# Fitting an antibody to a gene transfer agent protein

Near the end of one helix in a gene transfer agent family protein from Asticcacaulis sits an alanine. Its side chain is only a methyl group, yet our starting antibody Fv gathers a valine, a tryptophan and a phenylalanine around it.

The target: MSASDTPLINKARGEVVACIGGKDLRLCVTLKALAELETHFDVTGFEALAAKLATMGAKDVWAVLKALVLDEIELPVLHISLAEAIEAIVAAFRAMNDD

The starting design: VH: QVQLVQSGAEVKKPGASVKVSCKASGYNFDSSVMHWVRQAPGQGLEWMGWIFPFAGVTNYAQKVQGRVTMTADTSTSTAYMDLRSLRSDDTAVYYCARRFYGFGLDVWGQGTTVTVSS VL: DIVMTQTPLSLSVTPGQPASISCKSSQSLVNRYGDTFLYWYLQKPGQPPQLLIYEVSNRASGVPDRFSGSGSGTDFTLKISRVEAEDVGIYYCMQGLEGTGTFGQGTKVEIK

Predicted complex (target, then binder):
């Protein structure tokens, strides 16, 4: 993907770009994403959520990725490996914690 | 190439503590969970717990709860397992093993023998 | 705690013949999203354990297709279609539900 195709992101907001399924996508741990994840895992609070992220199975990974992607795209259309999804998720959570 | 390299064998007396290290290479250390598993001589595998270095979250097996502390140093990509108040039945080989989410414990260290004798 | 029970505990197999190992859990290993947290490991003599099968039936990288896993809920099976000399060792099932871990007792596989 050329530099001209790289999405614009707001790094101060904690947005990141991840190359997944052959596309550069924008991800962010928004308040809406956190609420969706807390519902998915039936937990409250970041420490409890992190514990669930540490123990999630393969199907949980897709729900997490879906909650974090800002772009309006159908993720199943992309041939995304489980490893790509996990690395993208971790990058988004690391960006949330950056100073 | 993903590798986990553990510290060397330890001989301890009852009541002492031991700290086993596990240095990771070839992957993003804080993106995967590190488990600790032990095996007493002639016995099966016993799960001890895990640490998620990204968030510093831990979960310990009930049998060792209160005696174990698992930590991680992301700057050196090294996980540690500290077991206190050692007893003779803590004699075992201690393994670190990476869990890559749904893939299970896909990479194991070589093991560290800890012998607890009076 | 989830109890994992393996049968048999020891298995002596003629080379080239099949082997089958059963693992039963004291409760379902399926989470609300449909993942089943059942894993198989092999510990060859003098080596650390190695992953064979993740989430019931998926072979880990480099694992030959003579190894297959099956089962659901609480009852799981590991099959070796044709046992070879390199397959000797102790086989363990493990549950990983909700961030916990429990190994079965192990099944020692030997060539006779």
């Amino acid at each position: 993907m050329s530099a001209s195709d790289t999405p614009l992101i707001n790094k101060a907001r904690g947005e990141v770009v991840a190359c997944i399924g052959g596309k550069d996508l924008r991800l962010c741990v928004t308040l809406k994403a956190l609420a969706e994840l807390e519902t998915h895992f039936d937990v409250t609070g970041f420490e409890a959520l992190a514990a669930k992220l540490a123990t999630m199975g393969a199907k949980d990974v897709w729900a997490v990725l879906k909650a974090l992607v800002l772009d309006e795209i159908e993720l199943p259309v992309l041939h995304i490996s489980l490893a790509e999804a996990i690395e993208a998720i971790v990058a988004a959570f690391r960006a949330m914690n950056d100073d | 190439q993903v590798q986990l390299v553990q510290s060397g064998a330890e001989v301890k007396k009852p009541g002492a503590s031991v700290k086993v290290s596990c240095k990771a290479s070839g992957y993003n250390f804080d993106s995967s969970v590190m488990h600790w598993v032990r095996q007493a001589p002639g016995q099966g595998l016993e799960w001890m717990g895990w640490i998620f270095p990204f968030a510093g979250v831990t979960n310990y097996a009930q049998k060792v709860q209160g005696r174990v502390t698992m930590t991680a140093d992301t700057s050196t990509s090294t996980a540690y397992m500290d077991l206190r108040s050692l007893r003779s039945d803590d004699t075992a080989v201690y393994y670190c093993a990476r869990r890559f989410y749904g893939f299970g414990l896909d990479v194991w260290g070589q093991g560290t023998t800890v012998t607890v004798s009076s | 705690d989830i109890v994992m029970t393996q049968t048999p505990l020891s298995l002596s197999v003629t080379p080239g013949q099949p082997a089958s190992i059963s693992c039963k859990s004291s409760q379902s290993l399926v989470n609300r999203y449909g993942d089943t947290f059942l894993y198989w490991y092999l510990q060859k003599p003098g080596q650390p354990p190695q992953l064979l099968i993740y989430e019931v039936s998926n072979r880990a990288s480099g694992v030959p297709d003579r190894f297959s896993g099956s089962g659901s809920g609480t009852d799981f099976t590991l099959k070796i279609s044709r046992v070879e000399a390199e397959d000797v060792g102790i086989y363990y099932c493990m549950q990983g539900l909700e961030g916990t871990g429990t190994f079965g007792q192990g099944t020692k596989v030997e060539i006779k």

Every structure and effect on binding here is computed, not measured. Binder residues carry H: or L: for the heavy or light chain, while target residues, like that alanine, A54, have no prefix. Numbering runs sequentially along each chain. Each variant is made from, and compared with, the best design so far, called the working design.

## The A54 helix and the D60 edge

The first variant combines H:V33K, H:W50Y and L:E98Q, and per the model it probably lowers affinity sharply. Originally H:V33 rests on A54, H:W50 covers A54 and T55, and L:E98 forms a salt bridge with K52. The variant has no reliable predicted pose. A lysine may be hard to bury against alanine, but any of the substitutions could be responsible.

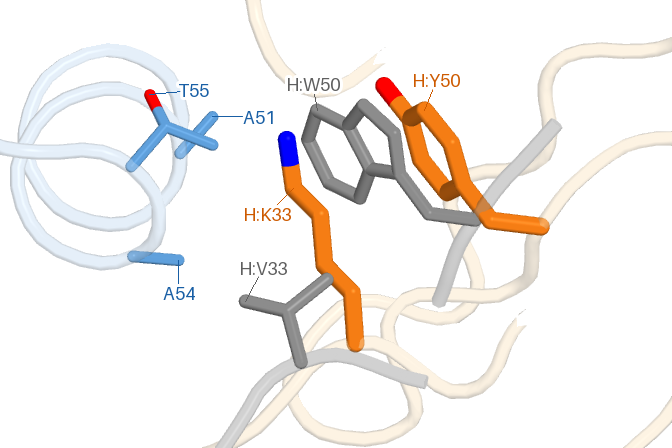
H:V33K and H:W50Y beside A51, A54 and T55, with old side chains gray, new ones orange and target residues blue. The close-ups each come from a single predicted structure, whose polar contacts are dashed; only those that persist from model to model count as bonds in the text.

After H:V57I, L:N31Y and L:D35Y, the modelled interface is plausibly less stable. The isoleucine meets A50 where valine met A51, and L:Y31 only grazes F41 and D60. L:Y35 keeps contact with G57 but gives up the aspartate's hydrogen bonds to the A58 and K59 backbone. That loss may outweigh a new bond from L:R32 to the H40 backbone.

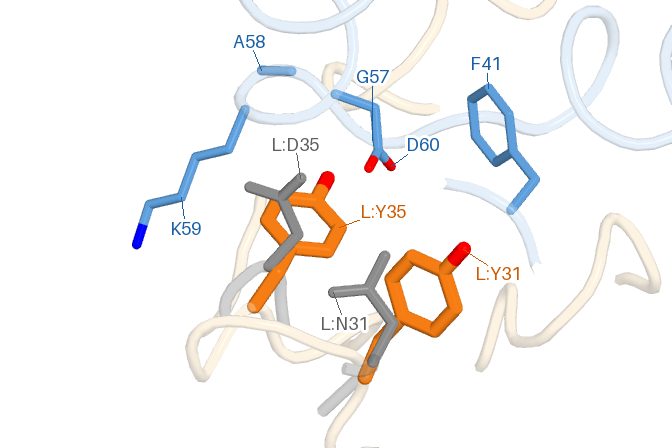
L:D35Y and L:N31Y with F41 and the stretch from G57 to D60.

I'd call H:F52W a predicted loser for binding. The larger ring in CDR-H2 retains L53 and A54 and also reaches A50, while L:Y33 loses its packing against D60. Perhaps the extra bulk shifts how the antibody sits.

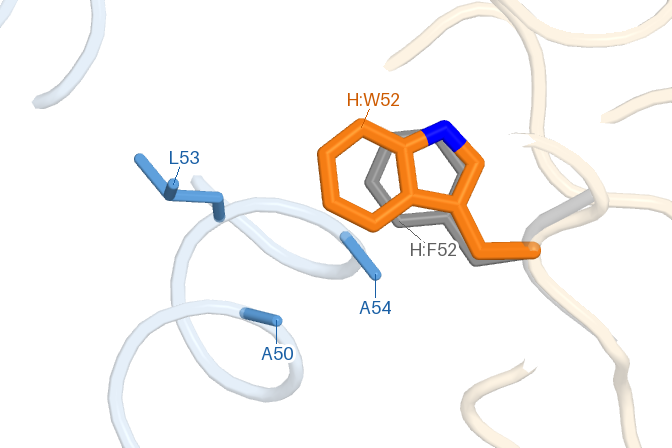
H:F52W beside A50, L53 and A54.

For H:V33M, L:R32S and L:E55L, the computed verdict is an impaired binder. Methionine spreads over A54 and T55, and H:W50 loses both, suggesting competition for one surface. H:F52 leaves L53, L:S32 is out of contact, and leucine cannot replace the hydrogen bond from L:E55 to the A58 backbone. New contacts from H:Y101 and H:G102 apparently fail to compensate.

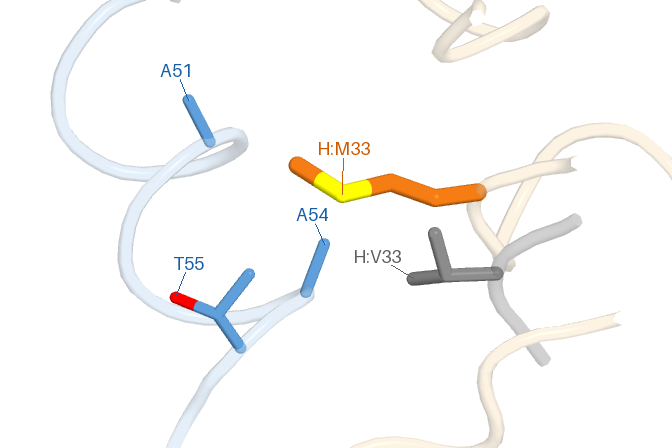
H:V33M beside A51, A54 and T55.

Following H:D30W, L:N31Y and L:Y33T, the antibody is expected to bind far less tightly. The substitutions remove the acid that pairs with R94 and the ring that lies against H40 and D60. The model cannot place this variant with confidence, so the cause stays unresolved.

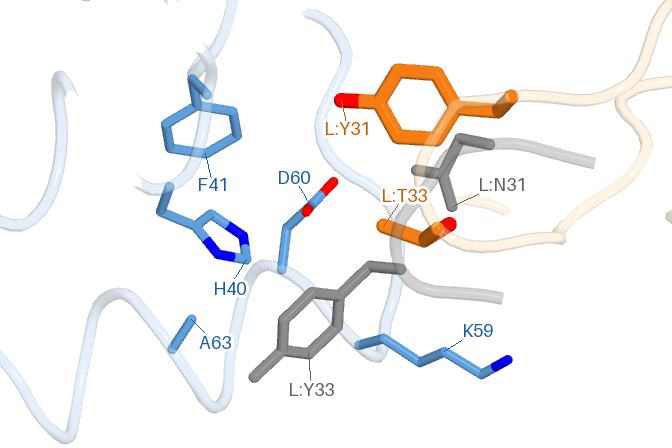
L:Y33T and L:N31Y near H40, F41, K59 and D60.

Benchmarked against the working design, H:W50V ranks far lower for predicted binding. Again no trustworthy pose emerges, but this time a single substitution is responsible. Valine is probably too small to replace the broad indole ring over A54 and T55.

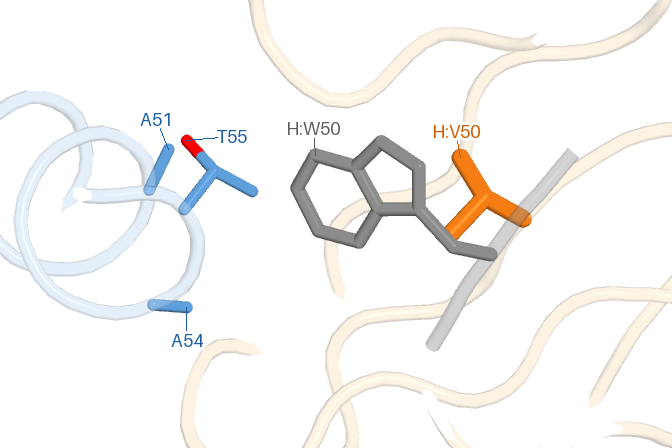
H:W50V beside A51, A54 and T55.

## CDR-H3 and the neighboring light-chain loops

Per the model, H:F100T with L:G99S probably leaves affinity about where it was. Phenylalanine lay against A83 and I86, whereas threonine only brushes I86. L:S99 adds a hydrogen bond to T55 and H:Y101 reaches L53, but the salt bridge from L:E98 to K52 disappears. Gains and losses may cancel, and neither substitution is kept.

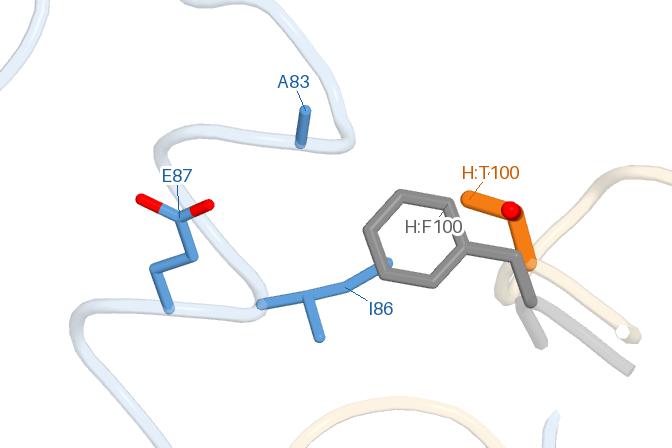
H:F100T beside A83, I86 and E87.

With H:G102Y, L:N31R and L:F37S, the predicted interface is plausibly as stable as before. Serine abandons the contacts L:F37 made with M56 and G57. Meanwhile H:Y102 settles against G57, A58 and L82, and L:R31 also meets G57, so the turn may simply be covered from other directions.

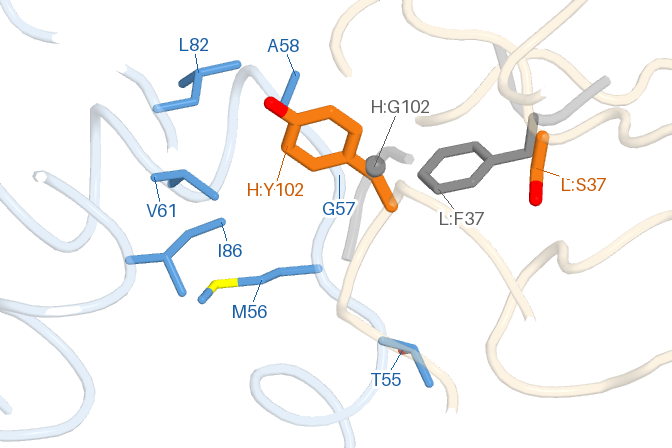
H:G102Y and L:F37S around M56, G57, A58 and L82.

I'd call H:S31A, L:L29V and L:Y33N together neutral for predicted binding. Alanine touches V90 as serine did, and neither L:L29 nor its replacement has a lasting target contact. L:N33 exchanges the tyrosine's packing against H40 and D60 for a hydrogen bond to D60, apparently a fair trade at this polar edge.

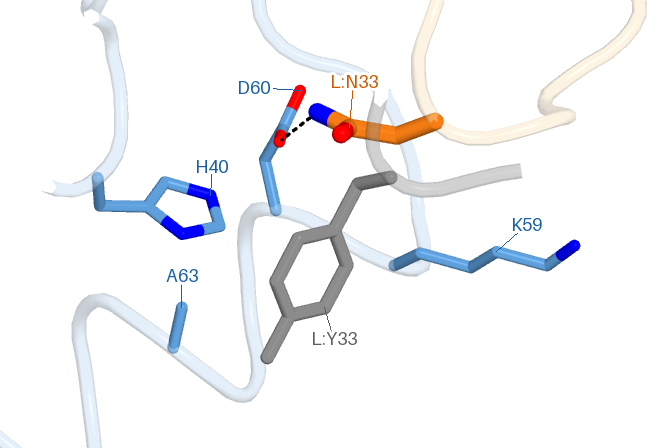
L:Y33N near H40, K59, D60 and A63.

For L:R32N, the model's verdict is an equivalent binder. The arginine only skims T39, H40 and D42, so probably little is lost when asparagine falls out of reach. A few heavy-chain contacts rearrange, and the starting sequence remains the working design.

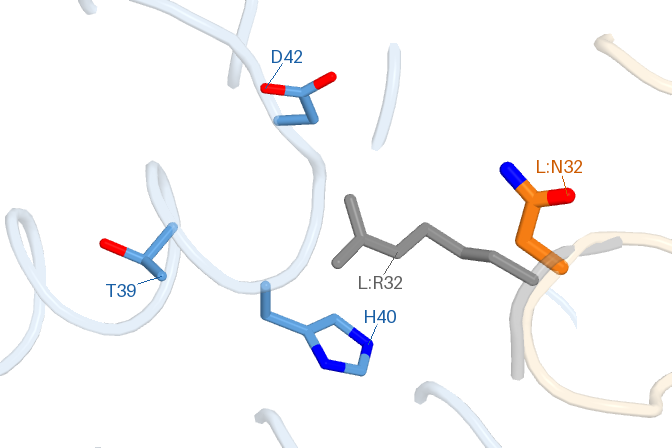
L:R32N near T39, H40 and D42.

Following H:Y101I, the antibody is predicted to bind more tightly. This CDR-H3 position touches M56 and I86 both before and after. Elsewhere H:W50 gains A51 and H:R99 loses its packing against T55. The contacts alone don't explain the improvement, though a compact aliphatic side chain may fit these hydrophobic neighbors better than a long ring tipped with a hydroxyl. H:Y101I joins the working design.

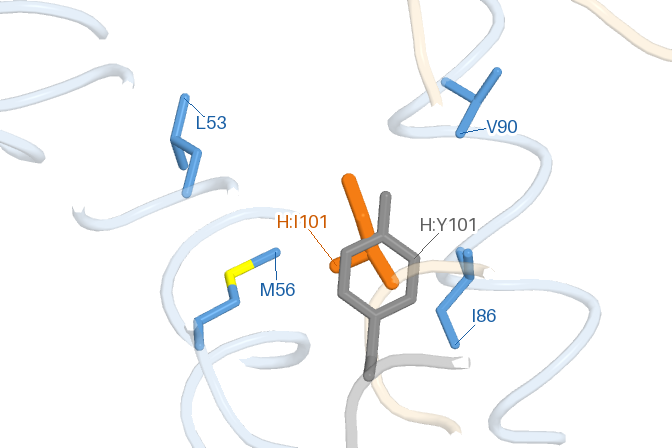
H:Y101I among L53, M56, I86 and V90.

Against this updated design, L:Y33H with L:D35N ranks higher for predicted binding. Histidine preserves the packing and backbone hydrogen bond that tyrosine now makes with H40, though not its packing against D60. Asparagine keeps the bonds to the A58 and K59 backbone and adds one to D60, where aspartate had placed like charges close together. L:R32 also gains a bond to the T39 backbone. Relief of charge repulsion is an attractive explanation, although neither substitution is tested alone. Both are carried forward.

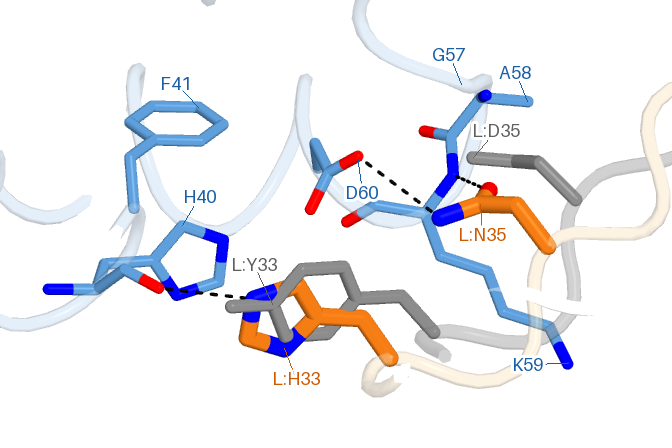
L:D35N and L:Y33H with H40, G57, A58, K59 and D60.

## Along the helix from L82 to R94

According to the model, H:D30E, H:R99N and H:F103I together probably make little difference to affinity. Glutamate maintains the R94 salt bridge. H:N99 loses the hydrogen bonds that arginine makes to the A54 and M56 backbone in the working design, and H:I103 holds L82 but lets go of I86. The contacts don't show why these losses cost so little. The variant is set aside.

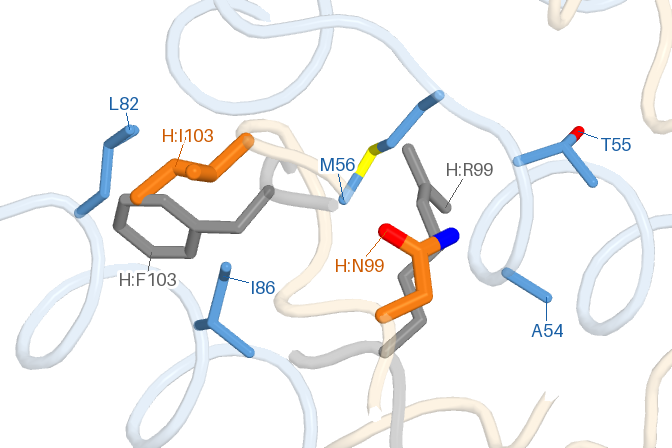
H:R99N and H:F103I near A54, M56, L82 and I86.

After H:F100L, the computed interface looks about as stable as before. Leucine keeps A83 and I86 and drops only E87, which suggests that this spot has no need of an aromatic ring. The working design is unchanged.

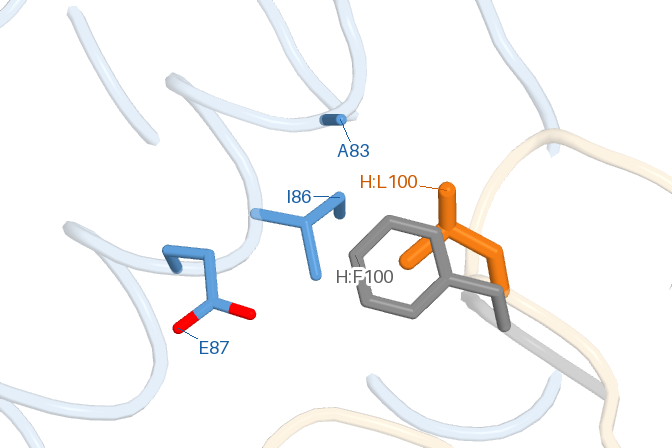
H:F100L beside A83, I86 and E87.

## Back to A54 and T55

I'd call the combination of H:V33M, H:W50K and H:F103L a heavy loser for predicted binding. Methionine again spans A54 and T55, while lysine makes no lasting contact where tryptophan covered A51, A54 and T55. H:L103 keeps only L82, and H:F52, H:V57 and H:R99 each lose some contact. Given the H:W50V result, the missing tryptophan is the leading suspect.

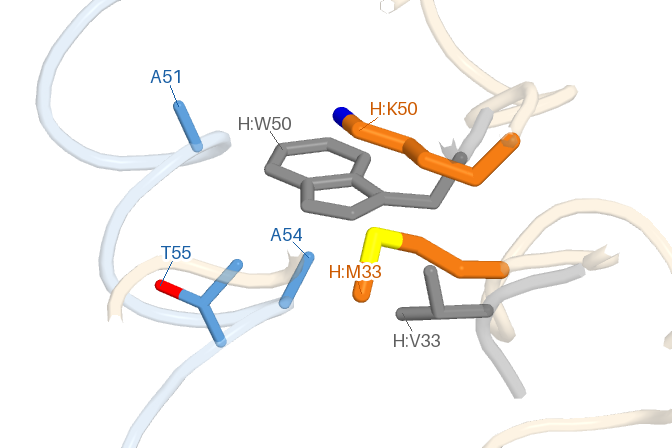
H:W50K and H:V33M beside A51, A54 and T55.

For H:V33T with L:G99S, the predicted verdict is a severely impaired binder. The contacts offer little explanation: threonine still touches A54, serine hydrogen-bonds to T55, and H:R99 gains T55 as H:F52 loses L53. Since L:G99S appeared earlier in a neutral variant, a polar hydroxyl against A54 may be the problem, but that earlier setting was different.

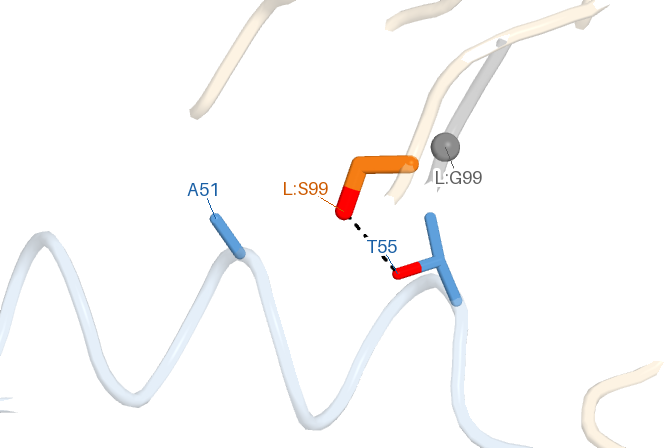
L:G99S near A51 and T55.

## Around V90 and A83

Following H:S31A, the antibody is expected to bind about as tightly as the working design. Either side chain rests against V90, so the serine hydroxyl seems to add little, in line with the earlier variant containing this substitution. Serine stays.

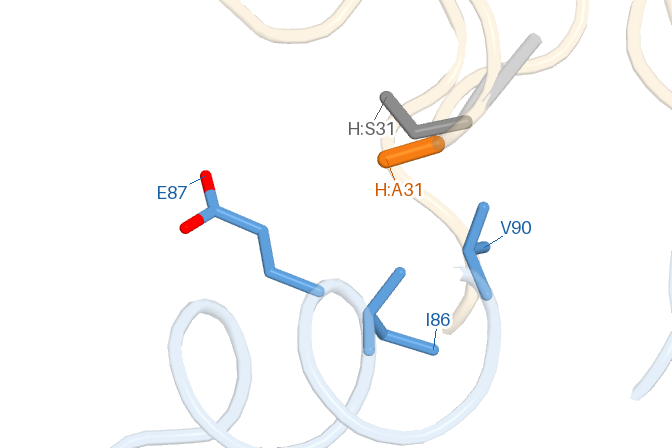
H:S31A near I86, E87 and V90.

Set against the working design, the variant with H:D30E, H:F100L and H:F103V ranks higher for predicted binding. H:E30 keeps the R94 salt bridge, H:L100 retains only A83, and H:V103 just grazes L82 where phenylalanine lay against L82 and I86. H:F54 picks up V90 as H:S31 leaves it, and H:F52 loses L53.

A slimmer CDR-H3 may let the heavy chain settle differently along this helix, but the thinner contacts don't establish that. H:F100L was neutral alone and H:D30E was part of a neutral variant, so the gain could come from H:F103V or from the combination. All three are kept.

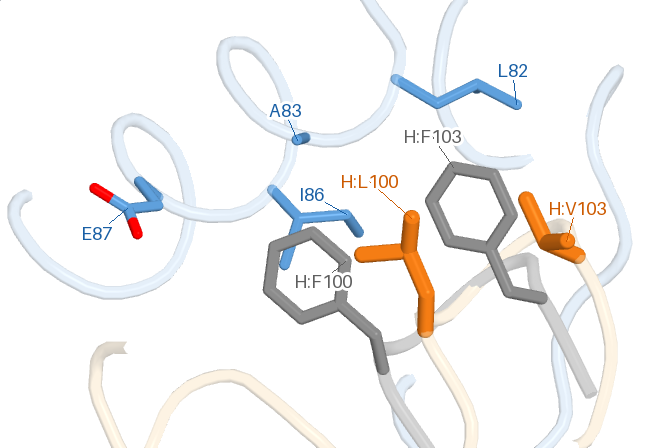
H:F100L and H:F103V beside L82, A83, I86 and E87.

## What this target wants

That variant is the best design overall, and its predicted binding is far better than that of the starting antibody. It carries H:D30E, H:F100L, H:Y101I, H:F103V, L:Y33H and L:D35N.

The final design: VH: QVQLVQSGAEVKKPGASVKVSCKASGYNFESSVMHWVRQAPGQGLEWMGWIFPFAGVTNYAQKVQGRVTMTADTSTSTAYMDLRSLRSDDTAVYYCARRLIGVGLDVWGQGTTVTVSS VL: DIVMTQTPLSLSVTPGQPASISCKSSQSLVNRHGNTFLYWYLQKPGQPPQLLIYEVSNRASGVPDRFSGSGSGTDFTLKISRVEAEDVGIYYCMQGLEGTGTFGQGTKVEIK

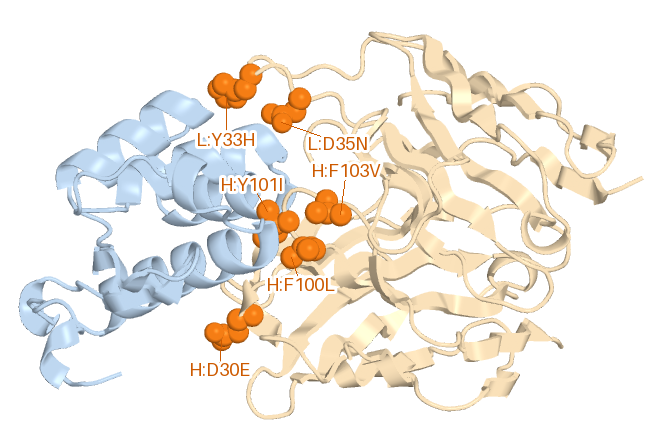
The final complex, with the target pale blue, the binder pale orange and side chains that differ from the start shown as orange spheres.

Around A54, the predictions favor the original hydrophobic cluster of H:V33, H:W50 and H:F52. Every variant that alters one of these fares worse, and every variant lacking the tryptophan fares far worse. The case for H:V33 is less direct, because it only ever changes alongside other positions.

Toward M56, A83 and I86, they favor moderately sized aliphatic side chains in CDR-H3. H:I101 has the cleanest support, while H:L100 and H:V103 succeed as part of a group. Farther along that helix, H:F54 lies against V90 and F93, and an acid, H:D30 or H:E30, pairs with R94.

From G57 to D60, they favor polar partners for the target's backbone. L:N35 supplies hydrogen bonds without setting a negative charge beside D60, L:E55 bonds to the A58 backbone, and nearby L:H33 engages H40. H:S31 and L:R32 each tolerate the single substitution tried there.

The predictions argue against adding bulk, charge or polarity to the cluster at A54, replacing H:W50, or trading the light chain's backbone hydrogen bonds for hydrophobic bulk. On this target, they appear to favor side chains that suit their neighbors over those that simply touch more surface.